Student: The target is 2-iminobutanoate/2-iminopropanoate deaminase, a bacterial protein, with this sequence: MQFISTENAPRPGGHYSQAVVHRGIVYAAGQLPIVPETGEKCLGTVEEQTERALMNLEAVLEAAGSGRDRVLRVTVYVSDISLWNRVNAVYAEFFGDHRPARTVVPTRDLHYGFFVEIDAVAATNSGTD
The starting binder is a nanobody, numbered straight along its chain: DVQLVESGGGLVQAGGSLRLSCAASGFTFSESPMYWGRQAPGKGREWVSGISSSGGNTAYASSVKGRFTISRDNAKNTLYLQMNNLKPEDTALYYCVKTNRKYGTYRLRESDVAYWGQGTQVTVSS

Backbone model:
Amino acid sequence: MQFISTENAPRPGGHYSQAVVHRGIVYAAGQLPIVPETGEKCLGTVEEQTERALMNLEAVLEAAGSGRDRVLRVTVYVSDISLWNRVNAVYAEFFGDHRPARTVVPTRDLHYGFFVEIDAVAATNSGTD
Amino acid sequence: DVQLVESGGGLVQAGGSLRLSCAASGFTFSESPMYWGRQAPGKGREWVSGISSSGGNTAYASSVKGRFTISRDNAKNTLYLQMNNLKPEDTALYYCVKTNRKYGTYRLRESDVAYWGQGTQVTVSS
């Protein structure tokens, strides 16, 4: 069991790791639209927030020996279901031809007033299949 | 009709600074994310940095993070790369890059590239 820590993604703000790797599977923590270098919160448009969250997710996956084309399942938390189409547009471009299993969950307020938070489960690059 | 013209390269001592520019034409610059790539002698092309269409998100390769700053001026259709604390390993031909993506500041896939500029040479002496 490996615990992932990279400075290319936001430092954990609580009692959790950026990801845990076990038996070729990556369990990535939920990513908020925070700039890793500065801790600055990206509170711009939902498109900008979704892009930042996905960039942070990709950094965690890469540190875990994985990548966006190895993602198995994604959960997308949105602060309001009305944001679904705008979040989906960024999400779909990020994954391209890769189509992980997905759930989108409308929540109430996310931490710091963000519109989006994204987690994932992925296979490592060294895994078969 | 897309043109990407880089300038600002040159010879600089290690620890020095340069600012690269890329003049863009033939597309709506303000609606396109933009990127810098580089190619060292005898090596493949490498993604260096990306910036969203608005400039609100930026991304950097780990080898340049903290030393390089990407920026853009959408009124002048110009992309910039400020390079500080230059090292000999930064020696390369630097390219401005455009894709057909709307939202990409992510690590650039070579398959995403639509256009490369001609490049500007940066040489860092030790």
No binding was measured for anything discussed here; the structures and the effects of every change are computed predictions.

Student: The first round makes two substitutions, N57D in CDR2 and R109W in CDR3. How do they fare?

Tutor: Predicted binding is far weaker, so the starting design remains the current lead. In that design, the binder's N57 side chain hydrogen-bonds to E48's backbone and to E51 on the target. The binder's R109 forms a salt bridge with the target's D69 and lies against R68, despite their like charges. The variant has no reliable modelled placement, so its new contacts can't be read. One likely factor is that tryptophan has no positive charge to offer D69, but the pair can't be separated.

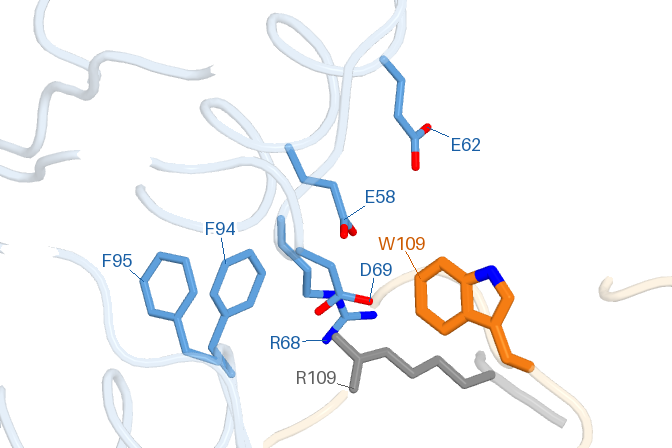
The binder's R109W laid onto the earlier design's pose, with the old side chain gray, the new one orange and the target's E58, E62, R68, D69, F94 and F95 blue. In every panel, a dashed line is a polar contact in that particular model; only those that persist from model to model count as bonds in the text.

Student: Next come K102H and T105N, both in CDR3. What happens?

Tutor: The pair is predicted to be severely damaging, and neither change is kept. In the lead, the binder's K102 uses its backbone to hydrogen-bond to the target's E93. T105 hydrogen-bonds to E51 through both backbone and side chain, and also touches M55. The model gives no dependable pose for the variant. Because K102's listed contact comes from its backbone, the loss of the lysine side chain doesn't obviously explain the drop. The contacts leave the cause open.

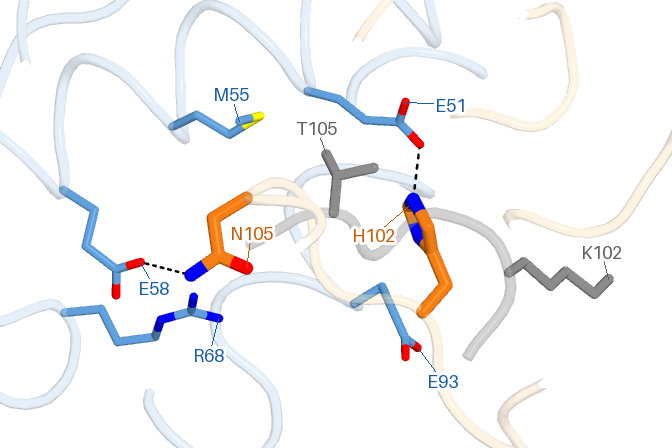
The binder's T105N and K102H, shown with the target's E51, M55, E58, R68 and E93.

Student: What about K102S together with Y106R, again in CDR3?

Tutor: This design scores far below the current lead, which stays unchanged. The binder's Y106 begins against the target's E51, M55 and F94, a patch that includes two nonpolar side chains. Arginine swaps an aromatic ring for a long, charged chain, which may suit M55 and F94 less well. That is only an inference: K102S came along too, and the variant's placement is too uncertain to show what replaced the old contacts.

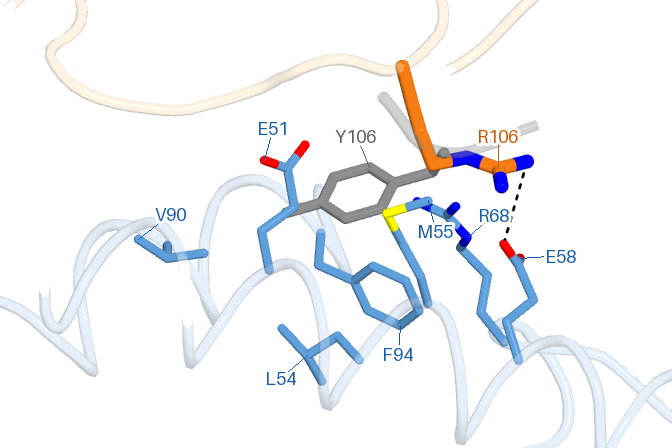
The binder's Y106R, shown with the target's E51, L54, M55, E58, R68, V90 and F94.

Student: Now G104D and T105V, neighbors in CDR3. Does the pair help?

Tutor: Neither better nor worse: predicted binding is about the same, and the lead is retained. The binder's G104 only grazes the target's E51 and E93 at first. As D104, it gains a backbone hydrogen bond to E51, a salt bridge with R52 and contact with M55. Meanwhile V105 keeps none of T105's steady contacts with E51 and M55. The gains and losses may roughly cancel, though the binder also settles in a different pose, so this isn't a clean exchange.

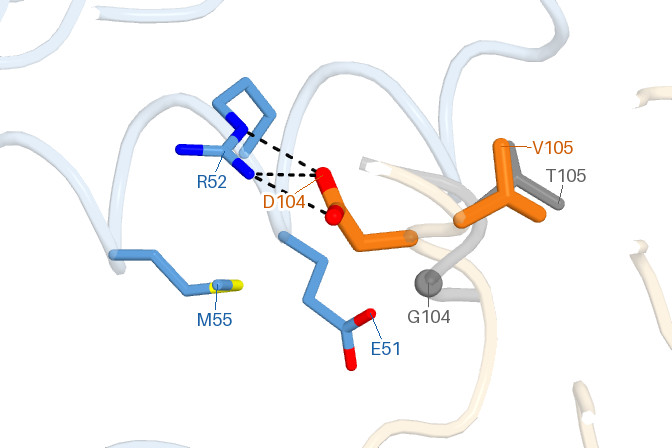
The binder's G104D and T105V, with the old binder laid onto the new pose and the target's E51, R52 and M55 drawn.

Student: The following round pairs S54D in CDR2 with Y103F in CDR3. What is the verdict?

Tutor: Predicted binding is weaker, and the starting design still leads. The binder's S54 hydrogen-bonds to the target's E48, so an aspartate there would place negative charge near negative charge, a plausible source of trouble. Y103 lies against E47, A89, V90 and E93, with its backbone hydrogen-bonded to E93. Phenylalanine keeps the ring but drops the hydroxyl. With no trustworthy pose for the variant, we can't say how much each substitution contributes.

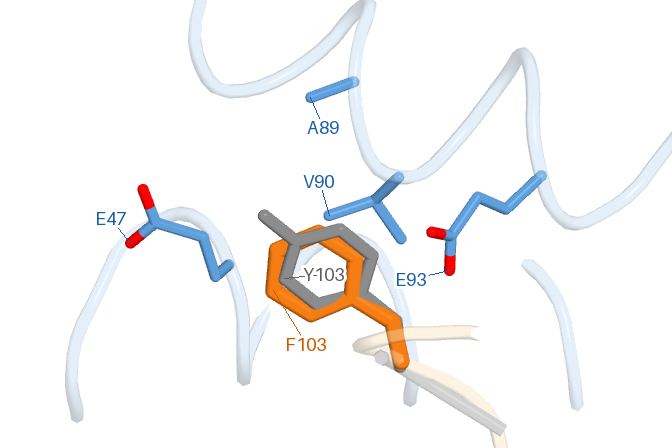
The binder's Y103F, shown with the target's E47, A89, V90 and E93.

Student: Then Y106S and A114D, both in CDR3. Where does that leave us?

Tutor: With a new current lead: predicted binding is stronger, and both substitutions are carried forward. The binder's Y106 gives up its contacts with the target's E51, M55 and F94, while S106 hydrogen-bonds to R68. Position 114 has no steady target contact before or after. Elsewhere, T58 gains a backbone hydrogen bond to R52 and Y103 now touches E51, but T105 loses both hydrogen bonds to E51 and R107 loses its backbone bond to R68. A smaller residue at 106 may let the loop settle differently, but the pair can't be split.

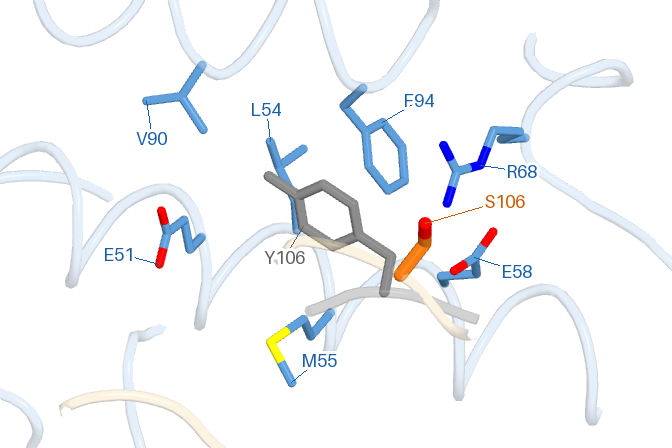
The binder's Y106S, shown with the target's E51, L54, M55, E58, R68, V90 and F94.

Student: From that lead, G104Y is tried alone in CDR3. How does it do?

Tutor: It is predicted to be advantageous, so Y104 joins S106 and D114 in the current lead. The binder's G104 had brushed only lightly against the target's E51 and M55. Y104 lies firmly against both, and its backbone hydrogen-bonds to E51. The likely reason is size: glycine has no side chain to cover M55, whereas tyrosine brings a large aromatic one. Since this substitution stands alone, the predicted gain belongs to it.

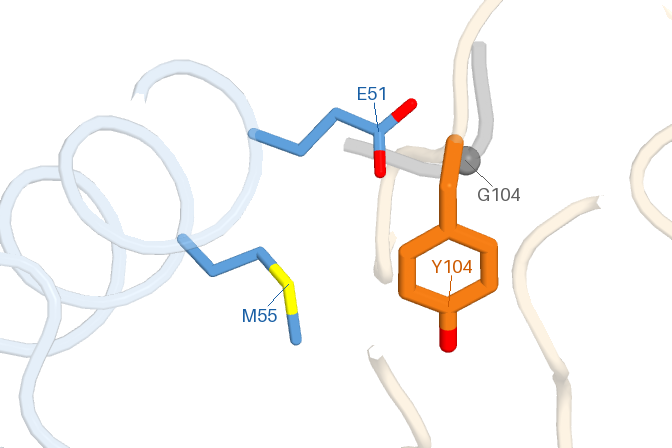
The binder's G104Y, shown with the target's E51 and M55.

Student: R107Y is next, also alone and also in CDR3. Is it tolerated?

Tutor: No, it scores below the current lead, so R107 stays. The binder's arginine forms a salt bridge with the target's E62 and lies against E58. The tyrosine merely skims those two glutamates. Loss of positive charge beside two acidic residues is the natural inference, and here no second substitution clouds it.

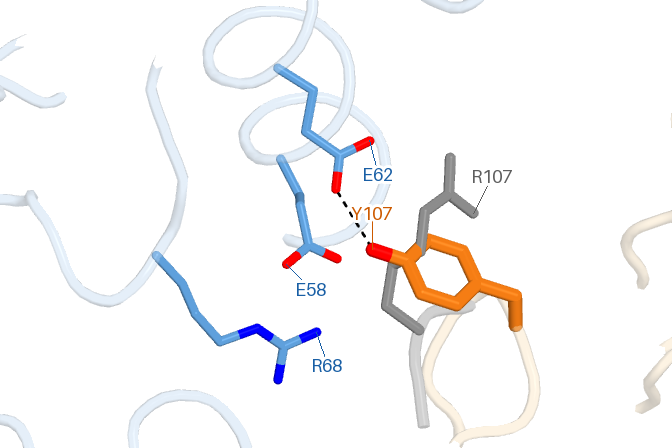
The binder's R107Y, shown with the target's E58, E62 and R68.

Student: What do R101G and S106N do together in CDR3?

Tutor: They cost a great deal in the predictions, and the lead stands. The binder's R101 has a salt bridge with the target's E93 and lies against it, although it also sits near the like-charged R68. Glycine can supply neither charge nor side-chain contact, which probably matters. S106 has only light contact with M55 and E58 in this lead. Its change to asparagine may contribute as well, but the variant's pose is too unsure to tell.

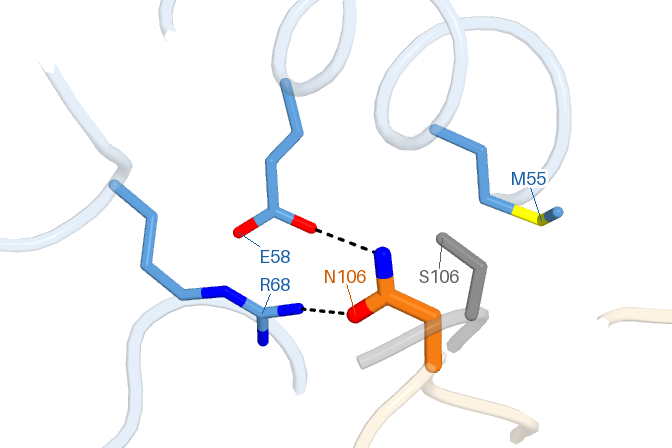
The binder's S106N, shown with the target's M55, E58 and R68.

Student: S52K is a single substitution in CDR2, near acidic residues on the target. What is predicted?

Tutor: Far weaker binding, so S52 is kept. The binder's serine makes only slight contact with the target's E51. On charge alone, a lysine near E48 and E51 might look attractive, yet the prediction goes firmly the other way. The extra bulk may not fit, but no dependable pose exists to confirm that, and the known contacts don't explain so large a drop.

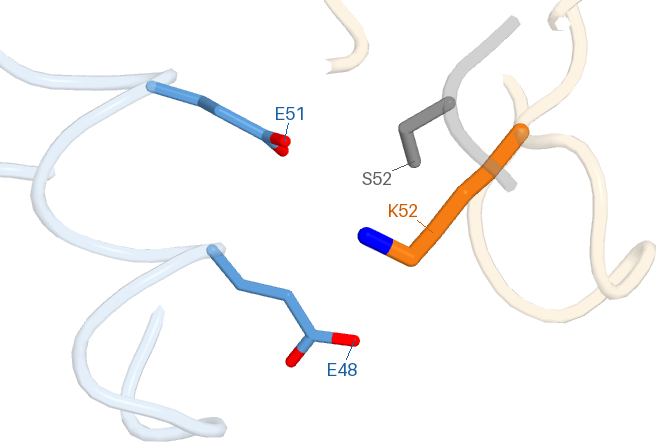
The binder's S52K, shown with the target's E48 and E51.

Student: Back to CDR3 for K102R and Y104M. Does replacing that tyrosine undo the earlier gain?

Tutor: No, this pair scores above the current lead, and R102 and M104 are both carried forward. The binder's R102 keeps the backbone hydrogen bond to the target's E93. M104 keeps what Y104 had: a backbone bond to E51 and contact with E51 and M55. Elsewhere, N57 now touches R52 and S106 hydrogen-bonds to E58 through backbone and side chain, while Y103 loses A89. Methionine is a reasonable nonpolar partner for M55, but the credit can't be divided between the two substitutions.

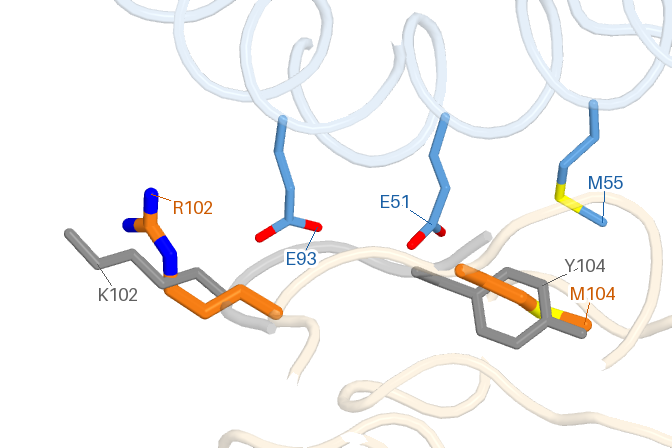
The binder's Y104M and K102R, shown with the target's E51, M55 and E93.

Student: N57D appeared earlier beside R109W. What happens when it is made alone?

Tutor: Predicted binding is weaker, though the fall is smaller than for the earlier pair, which was tested in a different lead. N57 stays. Its side chain bonds to the target's E48 backbone and to E51, and it touches R52 and M55. D57 forms a salt bridge with R52 instead, but those hydrogen bonds go, as does the binder's R101 salt bridge with E93. A negative charge close to E48 and E51 probably offsets what R52 offers.

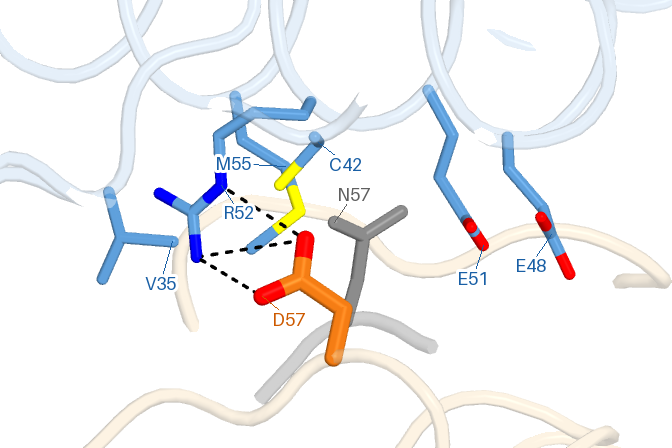
The binder's N57D, shown with the target's V35, C42, E48, E51, R52 and M55.

Student: And N57G in CDR2 with Y103I in CDR3?

Tutor: The pair is predicted to be highly damaging, and the lead doesn't change. Glycine removes the side chain behind N57's hydrogen bonds to the target's E48 backbone and E51. The binder's Y103 had been lying against E51, V90 and E93, and isoleucine is smaller and not aromatic. Losing side-chain contacts at both sites is a fair inference, but the variant has no reliable pose and the shares can't be assigned.

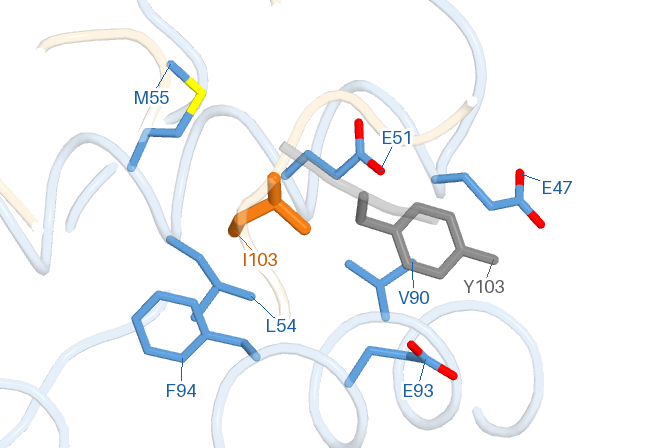
The binder's Y103I, shown with the target's E47, E51, L54, M55, V90, E93 and F94.

Student: The next round removes two CDR3 arginines: R107G and R109V. What does that do?

Tutor: It weakens predicted binding, so both arginines remain. In the lead, the binder's R107 has a salt bridge with the target's E62, and R109 has salt bridges with E58 and E62 while lying against R68. Neither G107 nor V109 makes a steady contact with the target. The loss of positive charge facing the two glutamates is the likely reason, in line with R107Y, though R109 isn't isolated here.

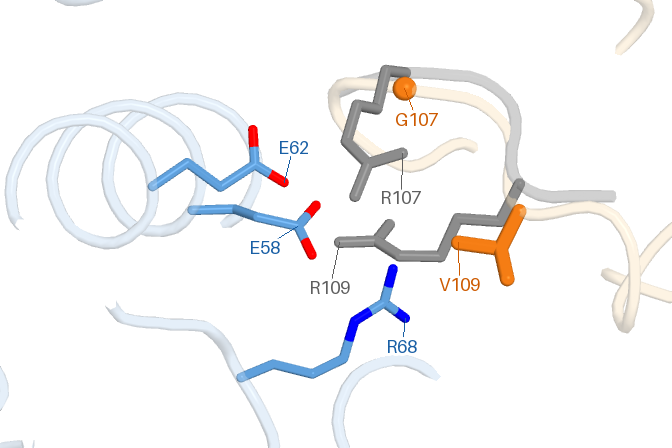
The binder's R109V and R107G, shown with the target's E58, E62 and R68.

Student: What about Y103D with T105Q, also in CDR3?

Tutor: That design falls far below the current lead and isn't adopted. The binder's D103 gains a salt bridge with the target's R68 and touches F94, but it sits near E93, which is also negative. T105 and Q105 alike make only light contacts. Around them, R101 loses its salt bridge with E93 and R102 its backbone bond there, while N57 gains a bond to R52. Repulsion between D103 and E93 may drive the loss, but T105Q came with it.

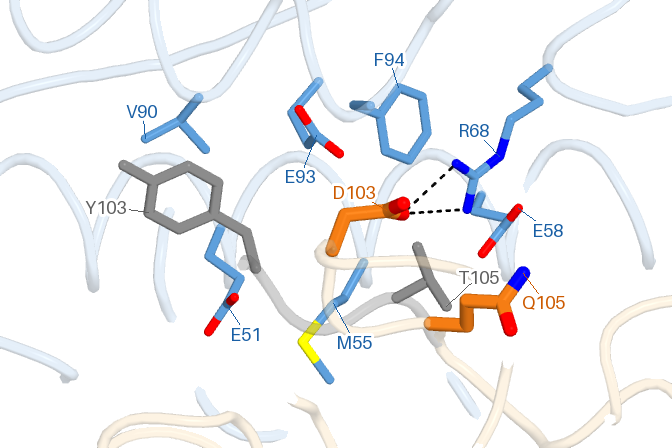
The binder's Y103D and T105Q, shown with the target's E51, M55, E58, R68, V90, E93 and F94.

Student: G56S, in CDR2, is made alone. Does a small polar side chain help?

Tutor: It is predicted to be tolerated, with binding about the same, so G56 stays. The binder's glycine barely meets the target's E48, whereas S56 hydrogen-bonds to it and lies against it. R107 also gains contact with E62. The added contacts bring no predicted benefit, and nothing in them says why.

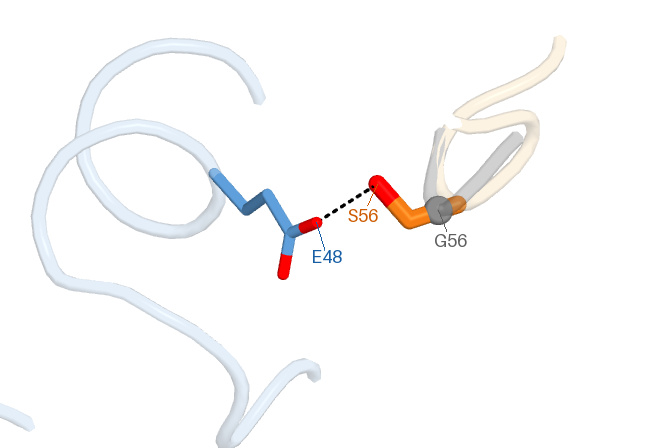
The binder's G56S, shown with the target's E48.

Student: Which design finishes as the best, then?

Tutor: The lead set by K102R and Y104M. Relative to the start it carries K102R, G104M, Y106S and A114D, and its predicted binding is far stronger. Its sequence is: DVQLVESGGGLVQAGGSLRLSCAASGFTFSESPMYWGRQAPGKGREWVSGISSSGGNTAYASSVKGRFTISRDNAKNTLYLQMNNLKPEDTALYYCVKTNRRYMTSRLRESDVDYWGQGTQVTVSS

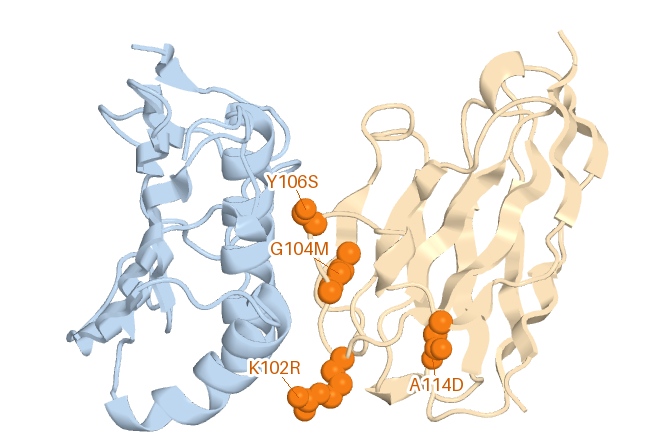
The whole final complex, with the target pale blue, the binder pale orange and the side chains that differ from the start shown as orange spheres.

Student: What does this target want from a binder?

Tutor: The predictions favor positive charge in CDR3 facing the target's acidic helices. R107 has the clearest support, opposite E62. R109, near E58 and E62, and R101, near E93, look valuable too, but were changed only in pairs.

At 104, they favor a sizeable side chain over M55: tyrosine beat glycine alone, and methionine then did well alongside K102R. Position 103 seems to want its tyrosine, since phenylalanine, isoleucine and aspartate all came in losing pairs. At 106, serine came in a winning pair, while arginine and asparagine came in losing ones. At 102, arginine is the best supported choice, though only as part of a pair.

In CDR2, keep N57, whose side chain reaches E48's backbone and E51. Avoid aspartate there, even though it can pair with R52, and be wary of it at S54, beside E48. Avoid lysine at S52: acidic neighbors don't make every positive charge welcome. G56 has some freedom. And count contacts with caution, because G56S gained some without any predicted improvement.